# Fitting an antibody around a tryptophan-rich helix

A tryptophan juts from a helix near the start of our target, a post-transcriptional regulator from Enterococcus, with aromatic and positively charged side chains nearby. Our binder is an antibody Fv, and each mutant is compared with the incumbent, the best design so far. All structures and outcomes here come from computer prediction, and none has been checked by experiment.

Target: MKWWEKWYYGKPLNEKLQEFHQQGYEQITKRELWEYCQWLWPKKKVTKKAEKRRLLRIVAVYDFFDYQQIQIRTHQEELSELEDFSDLF

Starting Fv: VH: QVQLVETGGGLVQPGGSLRLSCEASEITFSKYAFTWVRQAPGKGLEWVSLITEDGDAYLSDSLKGRFTVSRDNSKNTMNLEMNSLRAGDTAVYYCARVIIGDGIYMDVWGQGTTVTVSS VL: AIQLTQSPSSLSASVGDRVTITCQATHDDDNYVNWYQQKPGKAPKLLIYDTSILQTGVPSRFSGSGFGTTFTFTISSLQPEDIATYFCHQWDDYGLIFGPGTKVEIK

A model of the two together, with the target as the first chain:
Amino acid sequence: MKWWEKWYYGKPLNEKLQEFHQQGYEQITKRELWEYCQWLWPKKKVTKKAEKRRLLRIVAVYDFFDYQQIQIRTHQEELSELEDFSDLF
Amino acid sequence: QVQLVETGGGLVQPGGSLRLSCEASEITFSKYAFTWVRQAPGKGLEWVSLITEDGDAYLSDSLKGRFTVSRDNSKNTMNLEMNSLRAGDTAVYYCARVIIGDGIYMDVWGQGTTVTVSS
Amino acid sequence: AIQLTQSPSSLSASVGDRVTITCQATHDDDNYVNWYQQKPGKAPKLLIYDTSILQTGVPSRFSGSGFGTTFTFTISSLQPEDIATYFCHQWDDYGLIFGPGTKVEIK
């Protein structure tokens, strides 16, 4: 885990997660939101750290659910095998 | 006006230990990250350590195991414990407040405290 | 790890001259560069952050630009009080990184 990622993205992630929870979607986890960001950033061709952070701040819960529907429909087999997110979360 | 003041510098023998403190005033200390940066005589700036507002501590790889950074929010201080000191640790040690904008930068610096490691 | 170089390492110019300093990174980390001024015997002072943004209270003769691996710092009209060493600064996965500095003197 990179020393800066938890610090640079952690607060924006927590703020967005709290925003989703306040909208009534308390089941959404920080890990799921982080995975969505990692999928979204390449799709939007965002490479600069500051642009990634700005995009995270404007994500809407509806866009997150559209993402989850895409993942279910593609039937992707997640062989990410026990990915270790502990350093981030 | 935000001010940072370093203390604790001095003359120490090789192998010795020293503790530096950085005291902040006119600031909500607990809201910010802080860093130690050193400058050897006639040389450039070298990163030493950083401590986040949440208390996560990071050190330059070359200093791990010898130096430790900590903070005491009740005293508005950041501390640097330096052990097993060497001649190469001779420098002016600055503390600075760290800001996250689009990147990471230091907007307020102290005036520094001098550490001299000499036999 | 990123290394930063600066060119020139030193320069001497007349009052009123345009001065340009280049900071070069060994690779593009999708990041910004900051610039600090250090006058003799003093602590560093932030001039420019996030590549091009002037810190509050810094004279408008200072500017910065760049992208990728090449960043520039410019003093549009050198003044006597600008005698200093100027450092570029970035960060990466291994910490905060400073350029070696550029010493600016008046002829």

Numbering runs sequentially along each chain. Antibody residues are marked VH or VL, and unmarked residues belong to the target.

## 1. Prolines in CDR-L3

Problem: What happens with proline in place of VL Asp93 and VL Leu96, and lysine in place of VL Tyr94? The aspartate salt-bridges Lys2 and hydrogen-bonds to Trp3 and Trp4. The leucine rests against Trp3, which the tyrosine grazes.

Solution: The mutant is a poorer predicted binder. The pose shifts, VL Pro93 meets Trp4 and Lys49, and the other new residues make no lasting contact. Proline lacks both a charge and a backbone NH, so lost polar bonds probably contribute.

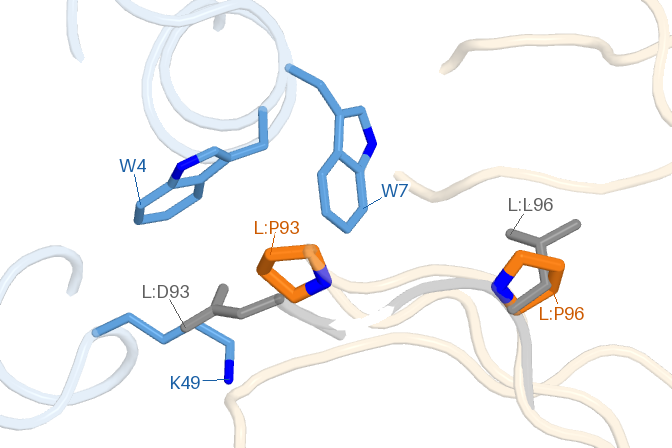
VL Pro93 and VL Pro96 near Trp4, Trp7 and Lys49, with the old binder overlaid on the new pose (old side chains gray, new orange, target blue). Dashes in these pictures mark polar contacts in a single prediction; only those that persist from model to model count as bonds in the text.

## 2. Valine, aspartate and leucine

Problem: How about threonine in place of VH Val98, asparagine in place of VL Asp29 and phenylalanine in place of VL Leu96? The originals touch Trp7, salt-bridge Lys49 and touch Trp3, respectively.

Solution: Predicted binding is about the same. Both tryptophan contacts persist, and VL Asn29 keeps a backbone hydrogen bond to Lys49 without the salt bridge, which seems dispensable.

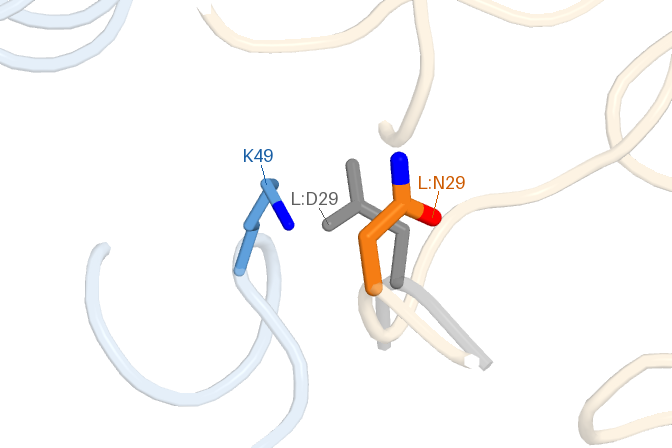
Asparagine in place of VL Asp29, beside Lys49.

## 3. Two VH loops

Problem: Can the interface take methionine in place of VH Tyr58 and tryptophan in place of VH Asp102? The tyrosine lies against Trp3 and bonds to its backbone. The aspartate touches Ala50, salt-bridges Arg54 and bonds through its backbone to Tyr8.

Solution: This is a far poorer predicted binder, with no reliable placement on the target. Losing either the aromatic ring or the negative charge could be responsible.

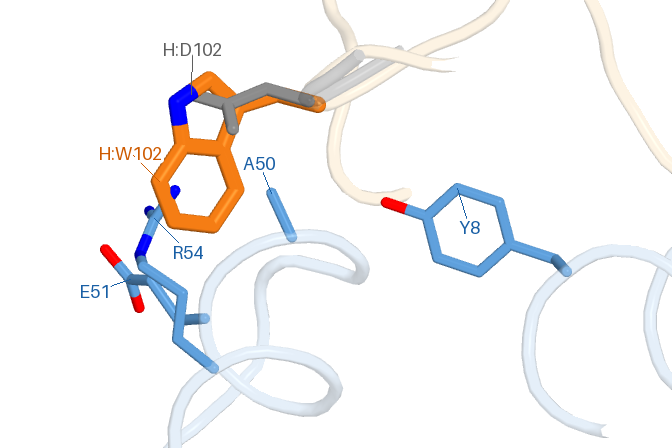
Tryptophan in place of VH Asp102, overlaid on the earlier pose near Tyr8, Ala50 and Arg54.

## 4. A pair of aspartates

Problem: What about glutamine in place of VH Asp102 and glycine in place of VL Asp93, the partners of Arg54 and Lys2?

Solution: A much poorer predicted binder results, and its position is uncertain. Neither replacement can form a salt bridge, suggesting that at least one of these charges matters.

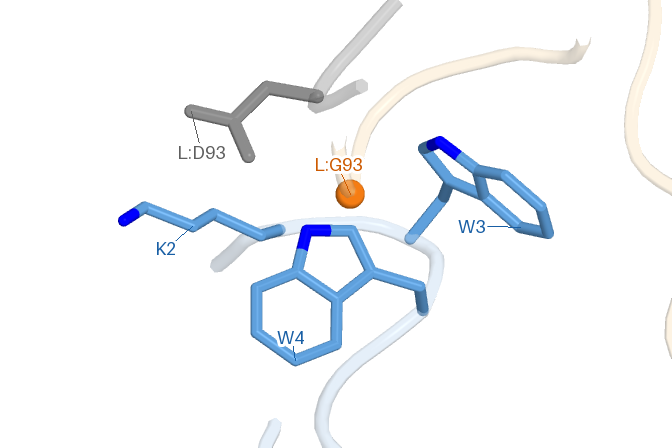
Glycine in place of VL Asp93, overlaid on the earlier pose near Lys2, Trp3 and Trp4.

## 5. CDR-H1

Problem: What follows from aspartate in place of VH Lys31, which has no stable contact, and glycine in place of VH Ala33, which touches Trp7?

Solution: The predicted binding is essentially unchanged. VH Asp31 stays clear of the target and VH Gly33 only brushes Trp7, so the alanine's methyl group probably adds little.

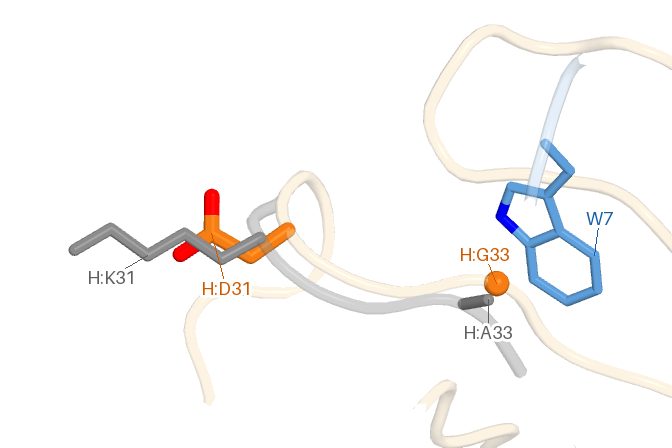
VH Gly33 and VH Asp31, shown with Trp7.

## 6. Glutamates and a proline

Problem: Suppose we put glutamate in place of VL Asp30 and VL Asp92, and proline in place of VL Leu96? VL Asp30 touches Thr47 and bonds backbone to backbone with Lys49, while the other two engage Trp3.

Solution: The mutant is a poorer predicted binder. VL Glu30 merely skims Lys48 and Lys49, neighboring CDR-L1 bonds disappear, and VL Glu92 and VL Pro96 lose Trp3. Charge is conserved, so side-chain length or loop shape is the likelier cause.

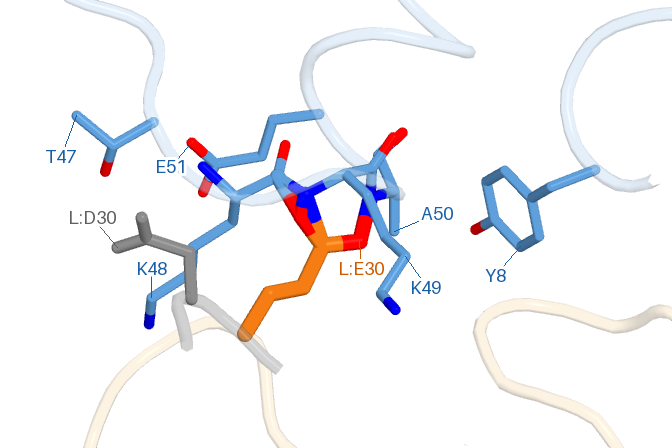
Glutamate in place of VL Asp30, near Thr47, Lys48 and Lys49.

## 7. Arginine and serine

Problem: How does the Fv fare with arginine in place of VH Ile104, which lies against Trp7, and serine in place of VL Asp29, the partner of Lys49?

Solution: It is a far poorer predicted binder, without a dependable pose. Mutant 2 tolerates losing the VL Asp29 charge, so suspicion falls on arginine, which would put positive charge among aromatic rings on an already basic site.

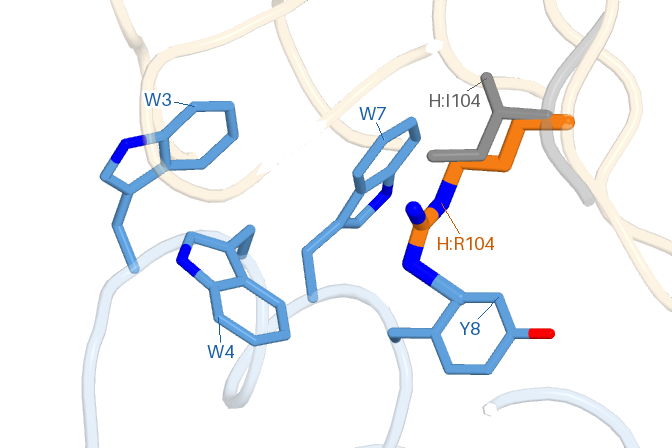
Arginine in place of VH Ile104, near Trp3, Trp4, Trp7 and Tyr8.

## 8. Around the tryptophans

Problem: What comes of aspartate in place of VH Glu53, leucine in place of VH Tyr58 and tyrosine in place of VL Asp93? The originals hydrogen-bond to Trp7, Trp3, and both Trp3 and Trp4, respectively.

Solution: Again we get a much poorer predicted binder, with no trustworthy pose. The shorter acid may not reach Trp7, leucine has no hydroxyl, and tyrosine cannot salt-bridge Lys2. Any of these could matter.

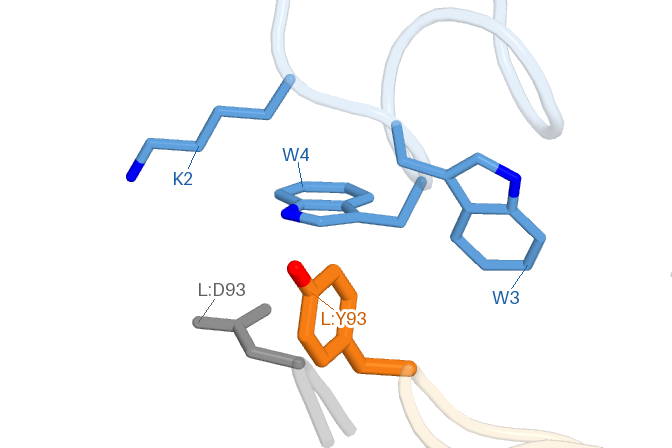
Tyrosine in place of VL Asp93, near Lys2, Trp3 and Trp4.

## 9. Both third loops

Problem: What about serine in place of VH Val98, leucine in place of VH Ile99 and phenylalanine in place of VL Leu96? The valine touches Trp7, the isoleucine has no consistent contact, and the leucine touches Trp3.

Solution: This is a better predicted binder and becomes the incumbent, carrying all three substitutions forward. VH Ser98 and VL Phe96 retain their tryptophans, VH Leu99 grazes Trp7, and VH Ile104 gains Tyr8, although the salt bridges to Lys6 and from VL Asp29 vanish. CDR-H3 may settle more snugly, but no single substitution can be credited.

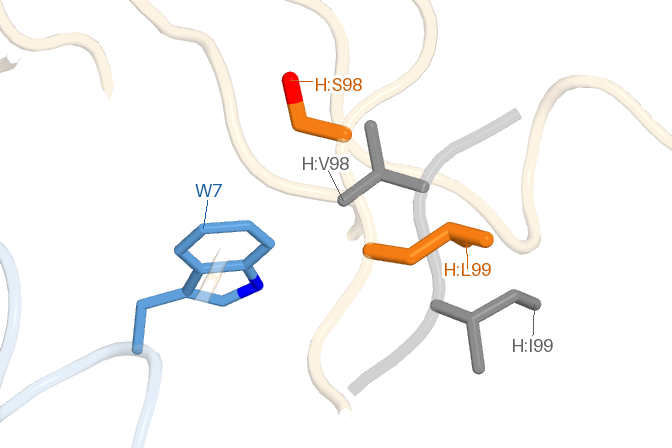
VH Ser98 and VH Leu99 beside Trp7.

## 10. Aromatic rings in VH

Problem: Is there room for phenylalanine in place of VH Thr52, which touches Trp7, and tyrosine in place of VH Asp102, which now salt-bridges Arg53?

Solution: The mutant is a far poorer predicted binder. VH Phe52 reaches Trp3 as well as Trp7, and VH Tyr102 keeps Tyr8 and Ala50 but loses Arg53. Salt bridges appear elsewhere, so the contacts explain little, though the missing charge fits mutants 3 and 4.

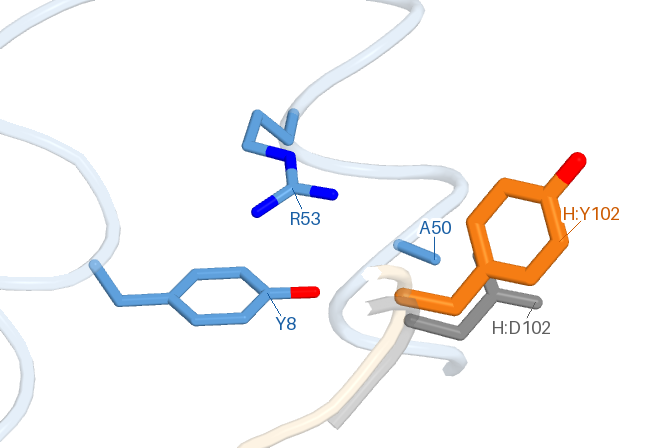
Tyrosine in place of VH Asp102, near Tyr8, Ala50 and Arg53.

## 11. Threonine and two leucines

Problem: What happens with threonine in place of VH Ser98, and leucine in place of VH Ile100 and VL Asp93? The serine touches Trp7, the isoleucine Trp7 and Tyr8, and the aspartate Lys2, Trp3 and Trp4.

Solution: The result is a much poorer predicted binder that cannot be placed reliably. Removing the VL Asp93 carboxylate is a recurring suspect, though leucine's different branching could also disturb CDR-H3.

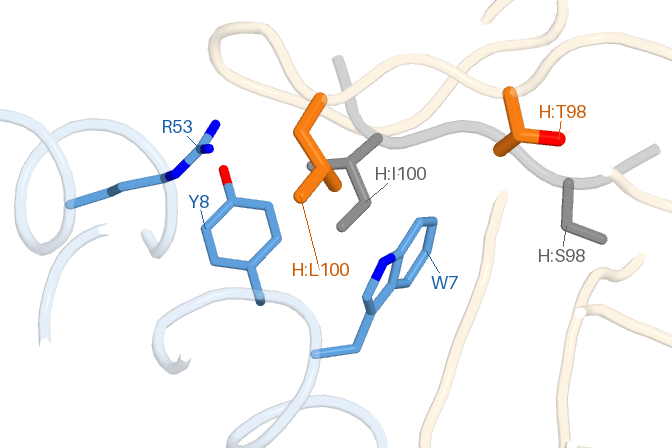
VH Leu100 and VH Thr98 near Trp7, Tyr8 and Arg53.

## 12. Three new rings

Problem: How about phenylalanine in place of VH Ile100, and tyrosine in place of VL Asp30 and VL Gly95? The isoleucine meets Trp7 and Tyr8, the aspartate spans Thr47 to Lys49, and the glycine skims Trp3.

Solution: This too is a far poorer predicted binder, and its pose is unresolved. The added bulk may crowd the interface.

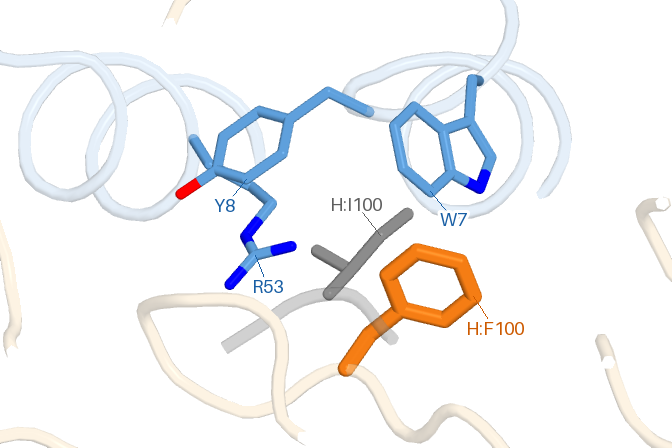
Phenylalanine in place of VH Ile100, near Trp7, Tyr8 and Arg53.

## 13. Where VH meets VL

Problem: What about methionine in place of VH Ile104, which touches Trp7 and Tyr8, and aspartate in place of VL Trp91, which touches Trp3, Trp4 and Lys49?

Solution: A better predicted binder emerges, and both substitutions join the incumbent. VH Met104 extends to Trp4, and VL Asp91 salt-bridges Lys49. VL Asp30 gains bonds to Thr47 and Lys48, and VL Asn31 to Lys49, as some backbone bonds are lost. Flexible methionine may fill space the ring vacates while the acid satisfies the lysine, but neither is tested alone.

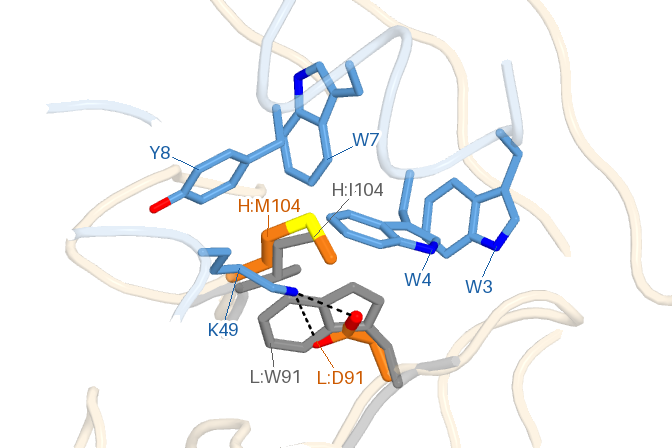
VH Met104 and VL Asp91 among Trp3, Trp4, Trp7, Tyr8 and Lys49.

## 14. Branched side chains and an arginine

Problem: What follows from threonine in place of VH Ser98, isoleucine in place of VH Leu99 and arginine in place of VL Gly95? The serine touches Trp7, the leucine brushes it, and the glycine brushes Trp3.

Solution: It is a much poorer predicted binder, lacking a credible pose. Mutant 2 tolerates the same VH pair in an earlier background, so the bulky arginine is the likelier culprit.

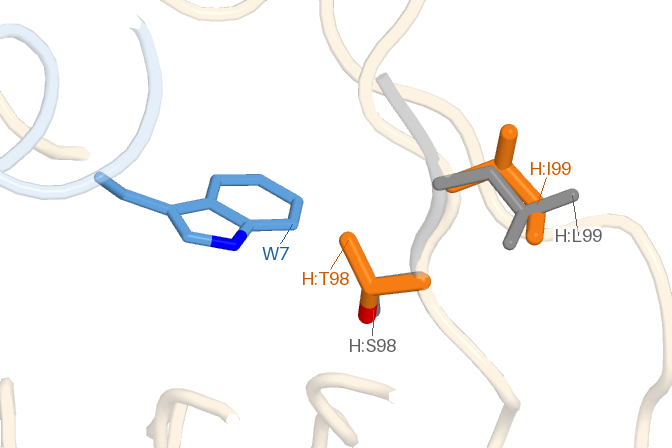
VH Thr98 and VH Ile99, overlaid on the earlier pose beside Trp7.

## 15. Two VL loops

Problem: Can we put asparagine in place of VL Asp30, phenylalanine in place of VL Tyr32 and glutamate in place of VL Gly95? The aspartate bonds to Thr47 and Lys48, the tyrosine touches Lys49 and Ala50, and the glycine grazes Trp3.

Solution: The mutant is a far poorer predicted binder. VL Asn30 only brushes Lys49, VL Phe32 keeps just Ala50, and VL Glu95 makes no lasting contact. Nearby bonds to Lys49 and Trp3 also go, suggesting both loops are disturbed.

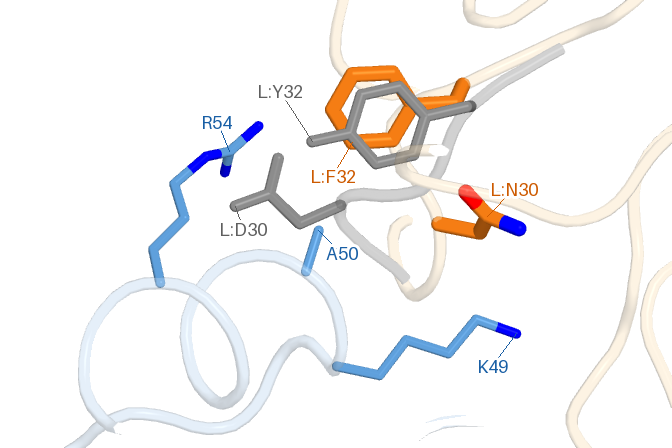
VL Asn30 and VL Phe32 near Lys49, Ala50 and Arg54, with the old binder overlaid on the new pose.

## What this target wants

Mutant 13 is the overall best, a far better predicted binder than the start, with a confidently modelled interface. It carries VH Ser98, VH Leu99, VH Met104, VL Asp91 and VL Phe96.

Final Fv: VH: QVQLVETGGGLVQPGGSLRLSCEASEITFSKYAFTWVRQAPGKGLEWVSLITEDGDAYLSDSLKGRFTVSRDNSKNTMNLEMNSLRAGDTAVYYCARSLIGDGMYMDVWGQGTTVTVSS VL: AIQLTQSPSSLSASVGDRVTITCQATHDDDNYVNWYQQKPGKAPKLLIYDTSILQTGVPSRFSGSGFGTTFTFTISSLQPEDIATYFCHQDDDYGFIFGPGTKVEIK

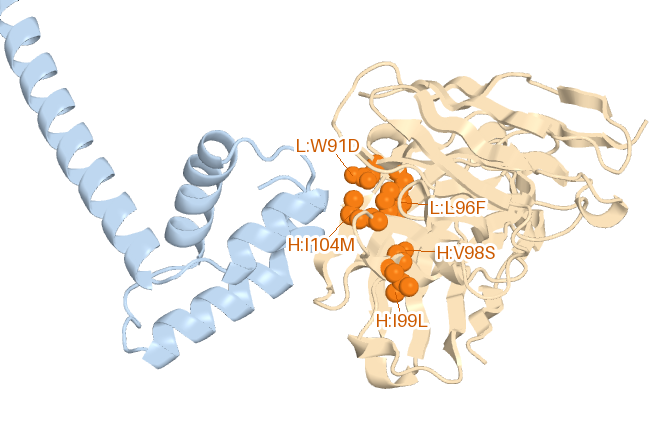
The final complex, with the target pale blue, the binder pale orange and the changed side chains as orange spheres.

The predictions favor close nonpolar contact with the aromatic helix: VH Ile100 and VH Met104 against Trp7 and Tyr8, small VH Ser98 beside Trp7, and VH Tyr58 and VL Phe96 against Trp3. Around that core they favor short acids facing positive charges: VL Asp93 at Lys2, VL Asp30 at Lys48, VL Asp91 at Lys49 and VH Asp102 at Arg53.

They disfavor replacing VH Asp102, VL Asp93 or VL Asp30, putting prolines in CDR-L3, enlarging VL Gly95, and placing arginine at VH position 104. Every mutant combines substitutions, so each preference remains an inference.